# Designing a nanobody against a wasp receptor kinase

The target is a receptor-type protein kinase from Vespula wasps, or possibly one domain of it.

Target sequence: MRCDFIEITKCRNLTSVRLRGCDWVTADFLLSLVRYNRNLRRLVLADCYQISDEAVESMFEFLTTLTDLSLEKTAITDKSLLAMIEHGVTAIEYLDLRYCHGITDYGLMLLRPLRSMKKLWILGCRSITERGLASFRERTDIDLPQRPICAIRPLSLQV

The site spans helical target residues, including Phe60, Glu61, Ile85 to His87, Tyr106, Arg112 and Arg139, and loop residues such as Gly88, Thr90 and Pro113 to Arg115. The binder is a nanobody with three binding loops, CDR1 to CDR3.

Starting design: DVQLVESGGGLVQPGGSLRLSCAYSGSNFFVLRVDWYRQAPGKERELVAGIFIARKKRADSTNYADSVKGRFTISRDSAKNTVYLQMNSLKPEDTAVYYCNAEVLRERDVDDYWGQGTQVTVSS

A model of the two together, with the target as the first chain:
């Protein structure tokens, strides 16, 4: 499916944006989008192969109001999670990191200070070990659903 | 290593005030979050208040348990590496040992540290 792209960056005051499998989504596009829509609460960037740590770090410079974020199947690493912490993305409630192979046990532990987080999807994060997952579960109340077929709650409500 | 020292506990009459301090010290770490917990005899330890410390010059983010909202205020003095819990309008139900917990970032590790606790007793 082809995603609509250019006209979105001309919009202001968007609260929800969904971009799944959009090969044309670049770091520059993302930066333009978030600079002009600083009140975004819900953002899906799933399977956008050009999105990496640099794009995500730049995004968080302007956008700390997110409650729902999907980075499923992107090339991010623990560096993106560190950026989330350093910029204080403290409203996050739902975080989808499925099939992000650069996320490790360290990255998982970086999320503990974010007390707003309710659900975290990590299916397919090959670099998270059973030991790391067990340690994380002992130190948090975050729900770790294994089969989020119903998608992230807020994103499905926007459709 | 990281060391946490709580102070400011004591005996106070109902309606009184206390200010608890959690001073943290050591090297090669950054404090991401400080929480105050309390534990009354025979009860589970519970979160009282927390403060998230943003590194990128954003305002700190605070949170409170419903039972203390409006009476307790958490704050910090970055120059002194100290987090405070100002407790006003104290009630007998606030009697507990109060603990601070600091979640810290190191180069390749995120871990948390606990103080030894300070007793707060609210009694007429």
């Amino acid at each position: 499916m082809r995603c609509d792209f250019i006209e979105i960056t001309k919009c202001r005051n968007l609260t929800s944006v969904r971009l799944r499998g959009c090969d044309w989504v670049t770091a520059d596009f993302l930066l333009s989008l978030v600079r002009y829509n600083r009140n975004l609460r819900r953002l899906v960037l799933a399977d956008c192969y050009q999105i990496s740590d640099e794009a995500v770090e730049s995004m968080f410079e302007f956008l700390t109001t997110l409650t729902d974020l999907s980075l499923e199947k992107t090339a991010i690493t623990d560096k993106s999670l560190l950026a989330m912490i350093e910029h204080g993305v403290t409203a996050i409630e739902y975080l989808d990191l499925r099939y992000c192979h650069g996320i490790t046990d360290y990255g998982l532990m970086l999320l503990r200070p974010l007390r707003s987080m309710k659900k975290l999807w990590i299916l397919g994060c090959r670099s998270i070990t059973e030991r790391g997952l067990a340690s994380f579960r002992e130190r948090t109340d975050i729900d770790l659903p294994q089969r989020p077929i119903c998608a992230i709650r807020p994103l499905s409500l926007q459709v | 290593d990281v060391q946490l020292v709580e102070s400011g506990g004591g005996l106070v009459q109902p309606g009184g005030s206390l200010r608890l301090s959690c001073a943290y010290s050591g090297s090669n770490f950054f404090v991401l979050r400080v929480d105050w917990y309390r534990q009354a005899p025979g009860k589970e330890r519970e979160l009282v208040a927390g403060i998230f410390i943003a590194r990128k010059k954003r305002a700190d983010s605070t949170n409170y348990a419903d039972s203390v909202k409006g009476r307790f205020t958490i704050s910090r003095d970055s120059a002194k590496n100290t987090v405070y819990l100002q407790m006003n309008s104290l009630k007998p139900e606030d009697t507990a040992v109060y603990y601070c917990n600091a979640e810290v970032l190191r180069e390749r590790d995120v871990d948390d540290y606990w103080g030894q606790g300070t007793q707060v007793t609210v009694s007429s």

All structures and outcomes here are computed, and none comes from an experiment. Residues are numbered sequentially along each chain, without an antibody numbering scheme. Each mutant is made from the best design so far and compared with it, and every mutation is in the binder.

## CDR1 and CDR2 against the helices and loops

Binder Lys57, in CDR2, has no steady contact with the target. Is K57R bad news for binding?

Prediction: No, it is good news, and K57R is kept. Arg57 hydrogen-bonds to the backbone of target Phe60, Glu61 and His87 and packs against His87, while binder Arg58 gives up its bond to Glu61. Arginine's broad guanidinium group probably reaches backbone oxygens better than lysine's amine.

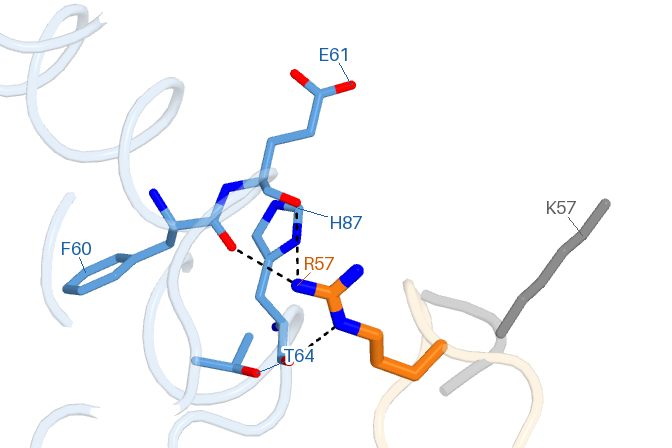
K57R near target Phe60, Glu61, Thr64 and His87, with the old side chain gray, the new one orange and target residues blue. Dashes in these pictures mark polar contacts in a single prediction; some don't hold up in repeat predictions, and the text doesn't count them.

Binder Asp35, in CDR1, forms a salt bridge with target Arg115. Does D35W cost us any binding?

Prediction: Yes, a great deal, and the mutant is dropped. The model cannot place it reliably on the target. Tryptophan removes the negative charge and adds bulk, and either could be responsible.

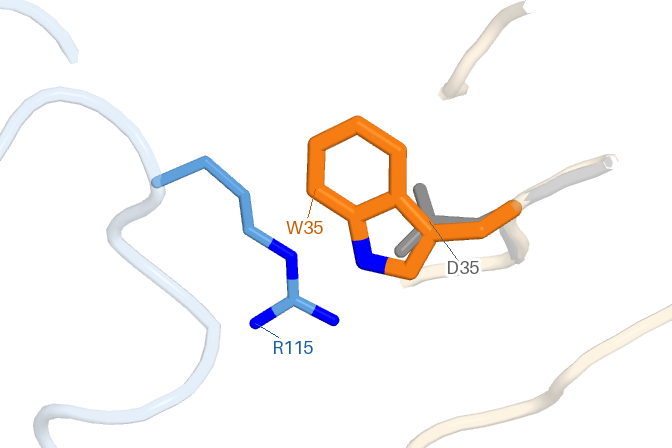
D35W beside target Arg115, with the mutant laid onto the earlier pose.

Binder Phe52, in CDR2, rests against target Ile85, Thr90, Pro113 and Leu114. Does binding rise after F52Q?

Prediction: No, it falls sharply, and Phe52 stays. No dependable pose emerges. This version of the binder seems to rely on the ring to cover a largely nonpolar patch.

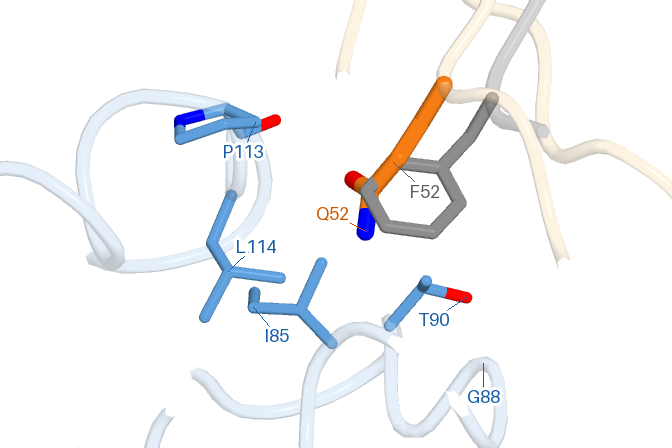
F52Q among target Ile85, Gly88, Thr90, Pro113 and Leu114.

## Around the target's arginines and Tyr106

Binder Arg33, in CDR1, lies against target Pro113 and Arg115. In CDR3, Glu103 packs on target Arg112 and Pro113 and pairs with Arg112, Leu105 touches target Tyr106, and Asp112 forms salt bridges with target Arg112 and Arg139. True or false: R33K/E103D/L105W/D112Y strengthens binding?

Prediction: False; binding is much weaker, and the set is discarded. Its placement is uncertain. Losing the charge of Asp112 may contribute, but the mutations cannot be judged separately.

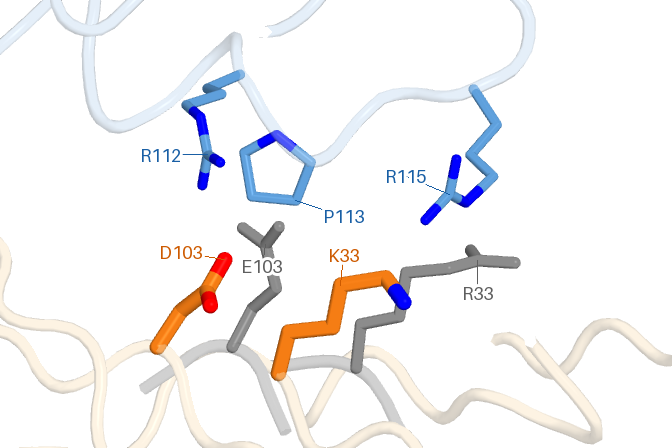
R33K and E103D near target Arg112, Pro113 and Arg115.

Binder Asp35 and Asp112 pair with target arginines. In CDR3, Arg106 grazes target Tyr106, and Val110 nestles against target Tyr106, Met109 and Leu110. Is D35N/R106H/V110A/D112F bad news for binding?

Prediction: Yes, very bad news, so none is kept. The model finds no convincing pose. Removing acidic partners and shrinking a nonpolar contact are both plausible causes.

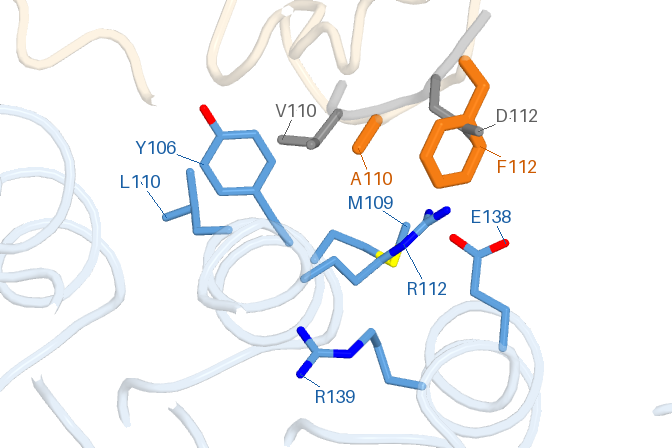
V110A and D112F near target Tyr106, Met109, Leu110, Arg112, Glu138 and Arg139.

Binder Leu105 packs against target Tyr106, which binder Arg106 only brushes. Does L105W/R106S cost us anything?

Prediction: Yes, binding is weaker, and the pair is dropped. Trp105 packs on target Leu82 and Tyr106 and hydrogen-bonds to Tyr106, while Ser106 makes no lasting contact. Binder Lys56 also gains a salt bridge with target Glu86. These added contacts do not explain the loss.

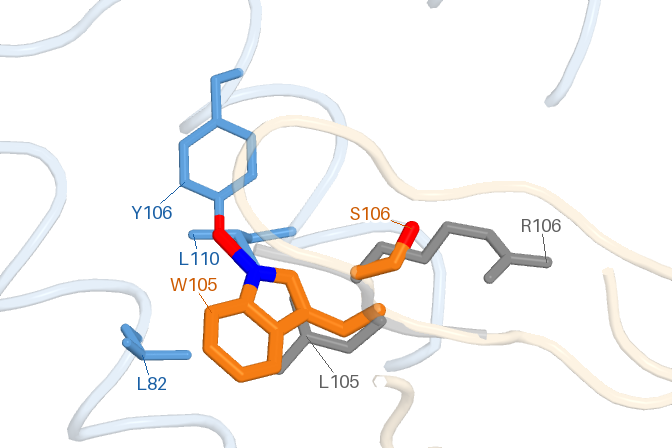
L105W and R106S near target Leu82, Tyr106 and Leu110.

## The Ile85 to Thr90 stretch and the edge of CDR3

Binder Phe52 covers the patch around target Ile85 and Pro113, while Arg108 and Asp109 in CDR3 skim target Tyr106. Does binding rise after F52N/R108W/D109L?

Prediction: No, it falls steeply, and the set is dropped. No reliable complex is modelled. As with F52Q, this design may miss the ring, though the CDR3 changes could also matter.

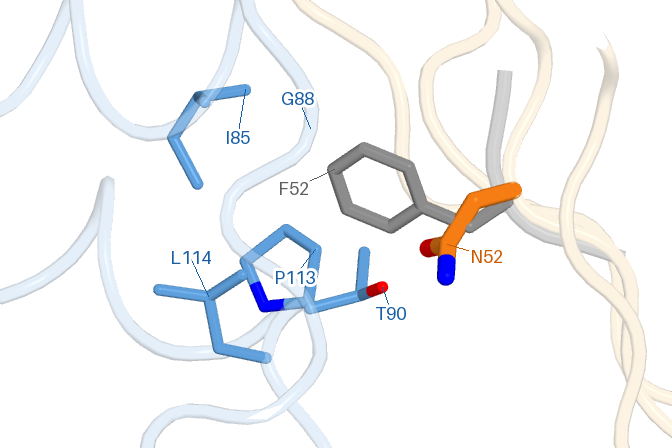
F52N, laid onto the earlier pose, among target Ile85, Gly88, Thr90, Pro113 and Leu114.

Binder Ala54, in CDR2, sits just within reach of target Ile85 to Gly88. True or false: A54R strengthens binding?

Prediction: False; binding gets weaker, and Ala54 stays. Arg54 packs on target His87 and Gly88 and hydrogen-bonds to Thr90 and the Gly88 backbone. The contacts alone do not account for the result, but confining a long, charged side chain may cost more than they return.

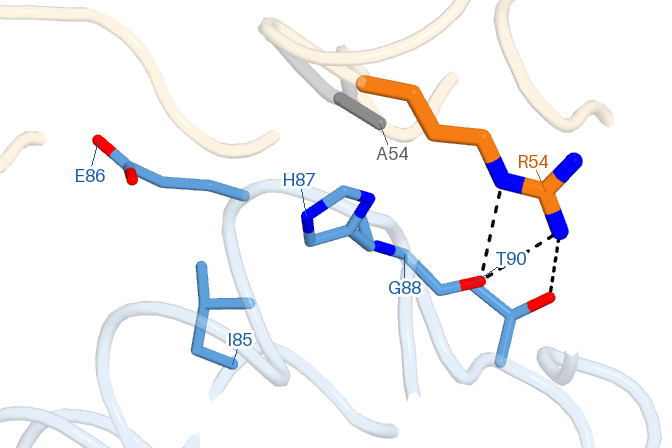
A54R beside target Ile85 to Gly88 and Thr90.

Binder Ala54 makes only that light contact, Glu103 pairs with target Arg112 and touches Pro113, and Arg108 grazes target Tyr106. Is A54I/E103I/R108E bad news for binding?

Prediction: No, it is good news, and all three are carried forward. Ile54 packs on target His87 and Gly88, Ile103 packs on Pro113 without the old salt bridge, and Glu108 still only grazes Tyr106. Binder Arg57 loses its Glu61 bond and its packing on His87. Nonpolar packing may outweigh these losses, though no single mutation can take the credit.

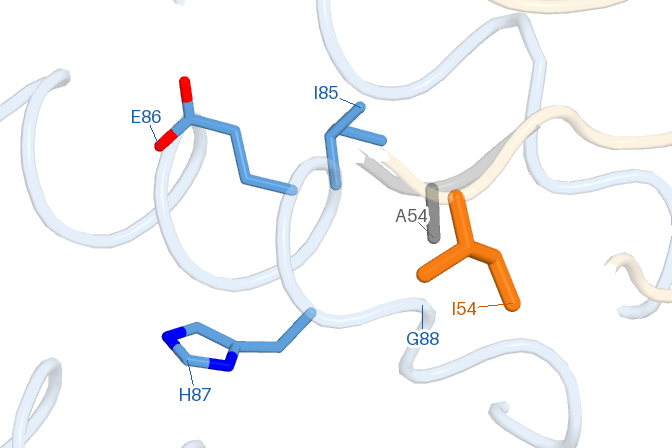
A54I beside target Ile85, Glu86, His87 and Gly88.

Binder Phe52 still rests on target Ile85, Thr90, Pro113 and Leu114, and Asp109 brushes target Tyr106. Does F52Q/D109E cost us any binding?

Prediction: No, it gains binding, and both are kept. Gln52 and Glu109 touch the same residues only lightly, and binder Leu32 loses contact with target Ile85, so the contacts leave the gain unexplained. F52Q was very harmful earlier. Perhaps the new isoleucines make the ring dispensable, or Glu109 compensates.

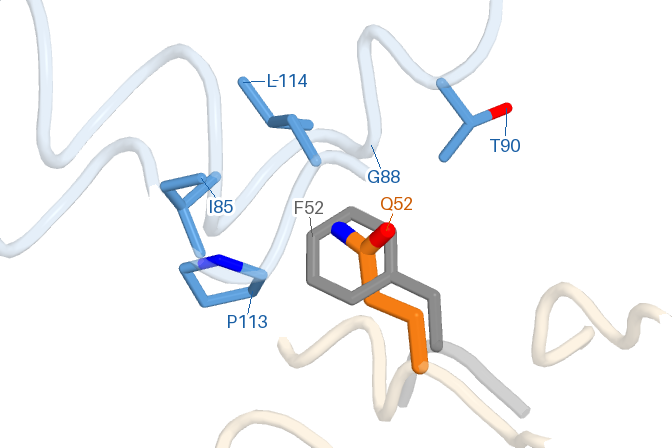
F52Q among target Ile85, Gly88, Thr90, Pro113 and Leu114.

## Pro113, His87 and their neighbors

Binder Arg33 hydrogen-bonds to the backbone of target Pro113 and packs on Pro113 and Arg115, despite the latter's like charge. Binder Ile54 lies on target His87 and Gly88. Does binding rise after R33T/I54V?

Prediction: No, it falls a long way, and the pair is dropped. Val54 retains its contacts, whereas Thr33 keeps only the packing on Pro113. The lost reach of arginine is the likelier cause, though it is not tested alone.

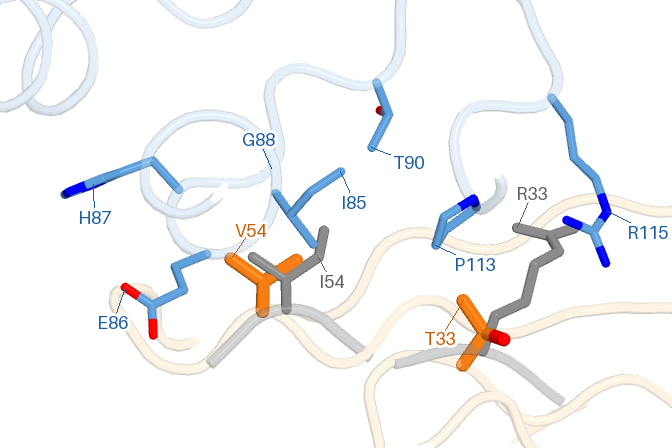
I54V and R33T near target Ile85 to Gly88, Thr90, Pro113 and Arg115.

Binder Leu32 in CDR1 touches target Pro113, Ile54 touches His87 and Gly88, and Val110 touches Tyr106, Met109 and Leu110. True or false: L32Y/I54T/V110I strengthens binding?

Prediction: False; binding weakens, and the set is discarded. The binder is modelled in a different pose. Tyr32 meets target Ile6 and Ile8, and Thr54 grazes Ile6. Ile110 packs on target Ile8, Leu14 and Val17, with backbone bonds to Ser16 and Arg18. The move suggests a poorer fit at the original site.

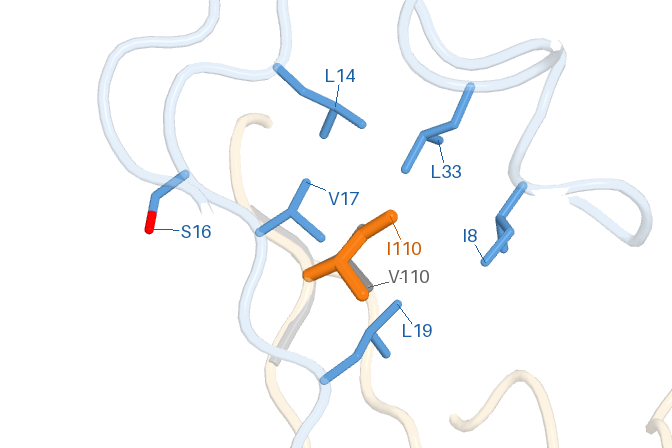
V110I near target Ile8, Leu14, Ser16, Val17, Leu19 and Leu33, with the old binder laid onto the new pose.

Binder Phe30 in CDR1 and Arg58 in CDR2 make no steady target contact at this point. Binder Arg55 packs and forms a salt bridge with target Glu86, and Leu105 rests on target Tyr106. Is F30T/R55L/R58P/L105D bad news for binding?

Prediction: No, it is good news, and all four are kept. Asp105 hydrogen-bonds to Tyr106 while still packing against it, and Leu55 makes a backbone-to-backbone bond with Glu86 in place of the salt bridge. Thr30 and Pro58 have no steady contacts. The new hydrogen bonds may help, and proline may stiffen CDR2, but their shares are unknown.

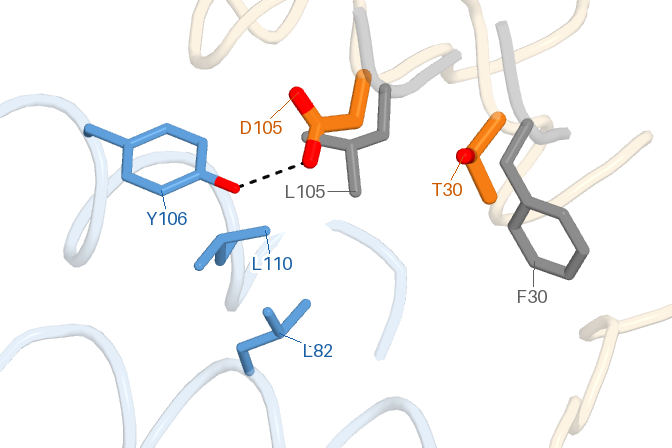
L105D and F30T, with target Leu82, Tyr106 and Leu110 drawn.

## The charged rim and the nonpolar patches

Binder Asp35 pairs with target Arg115, and Asp111 in CDR3 with target Arg139. Binder Glu108 now packs on target Tyr106, as does Val110 alongside Met109 and Leu110. Does D35Y/E108M/V110I/D111Y cost us anything?

Prediction: Yes, much binding is lost, and the set is dropped. No trustworthy pose is found. Stripping acidic groups from a binder that faces arginines is a likely cause.

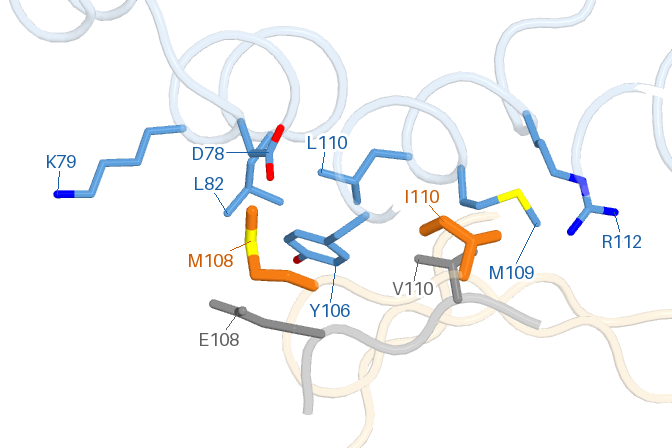
V110I and E108M, laid onto the earlier pose, near target Asp78, Lys79, Leu82, Tyr106, Met109, Leu110 and Arg112.

Binder Asp112 forms a salt bridge with target Arg112. Does binding rise after D112Q?

Prediction: No, it falls, and Asp112 stays. Neutral Gln112 makes only glancing contact with the arginine. Because this mutation stands alone, it is good evidence that the charge matters.

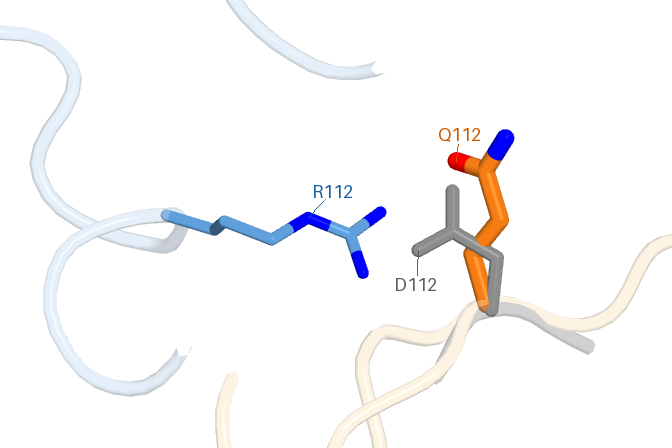
D112Q beside target Arg112.

Binder Leu32 packs against target Pro113. True or false: L32Q strengthens binding?

Prediction: False; binding gets weaker, and Leu32 stays. Gln32 still touches Pro113, but a polar amide probably suits the nonpolar proline ring less well.

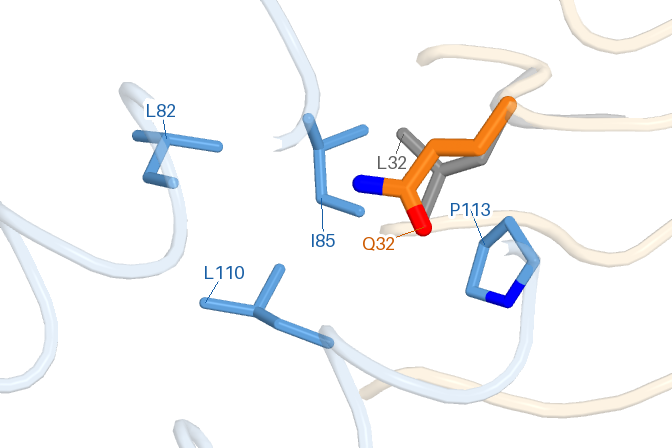
L32Q near target Leu82, Ile85, Leu110 and Pro113.

Binder Gln52 skims target Ile85, Thr90, Pro113 and Leu114, while Asp105 packs on and hydrogen-bonds to target Tyr106. Is Q52H/D105A bad news for binding?

Prediction: Yes, very bad news, and the pair is dropped. His52 packs on Ile85 and Thr90 and bonds to the Ile85 backbone, but Ala105 hardly reaches Tyr106. Losing that grip may dominate, although histidine could also be at fault.

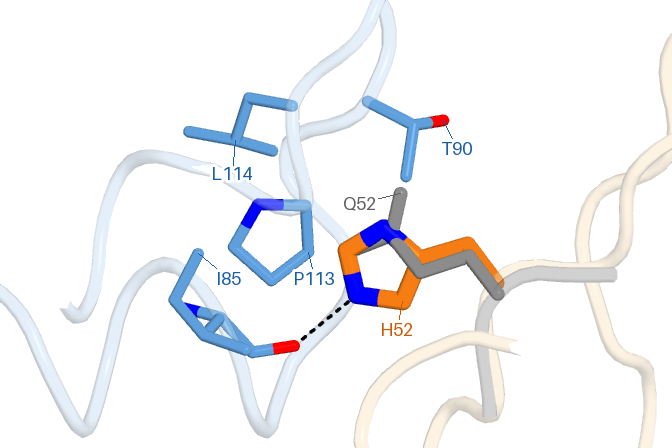
Q52H among target Ile85, Thr90, Pro113 and Leu114.

Binder Arg33 holds target Pro113 and lies against Arg115. Binder Glu108 packs on target Tyr106, and Val110 on Tyr106, Met109 and Leu110. Does R33W/E108L/V110N cost us any binding?

Prediction: Yes, a great deal, and the set is discarded. The model cannot settle on a pose. Losing arginine's hydrogen bond and putting an amide on a nonpolar patch could both contribute.

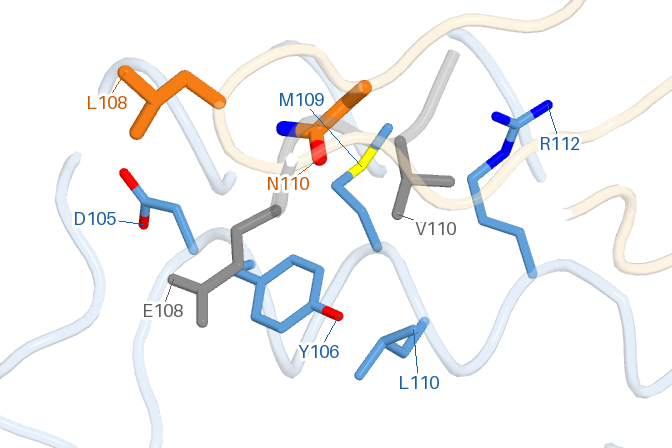
V110N and E108L, laid onto the earlier pose, near target Asp105, Tyr106, Met109, Leu110 and Arg112.

## What this target wants from a binder

The best design overall carries F30T/F52Q/A54I/R55L/K57R/R58P/E103I/L105D/R108E/D109E. It is predicted to bind far better than the start, with a confidently modelled interface.

Final design: DVQLVESGGGLVQPGGSLRLSCAYSGSNFTVLRVDWYRQAPGKERELVAGIQIILKRPADSTNYADSVKGRFTISRDSAKNTVYLQMNSLKPEDTAVYYCNAIVDREEEVDDYWGQGTQVTVSS

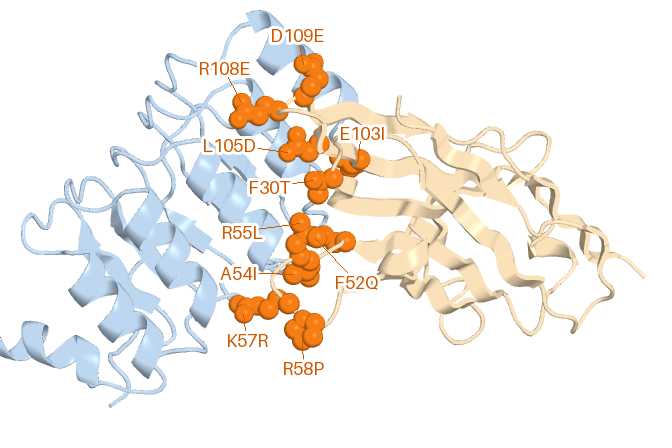
The final complex, with the target pale blue, the binder pale orange and side chains that differ from the start as orange spheres.

The predictions favor acidic partners for the target's arginines: binder Asp35 for Arg115, Asp112 for Arg112 and Asp111 for Arg139. The first two are supported by single mutations, while Asp111 is changed only in company.

They also favor moderately sized nonpolar side chains: binder Leu32 and Ile103 on target Pro113, Ile54 on His87 and Gly88, and Val110 on Tyr106, Met109 and Leu110. Hydrogen bonds complete the interface. Binder Arg57 reaches the backbone of target Phe60 and Glu61, Arg33 the backbone of Pro113, and Asp105 reaches Tyr106, while the backbone of binder Leu55 and Lys56 pairs with that of target Glu86.

The predictions argue against neutralizing those aspartates, putting glutamine at binder position 32 or placing arginine at 54. Every mutant replacing binder Arg33 or Val110 also fares worse, though always alongside other changes. Position 52 depends on context, accepting glutamine only after other mutations are present. Extra contacts alone are no guarantee of better predicted binding.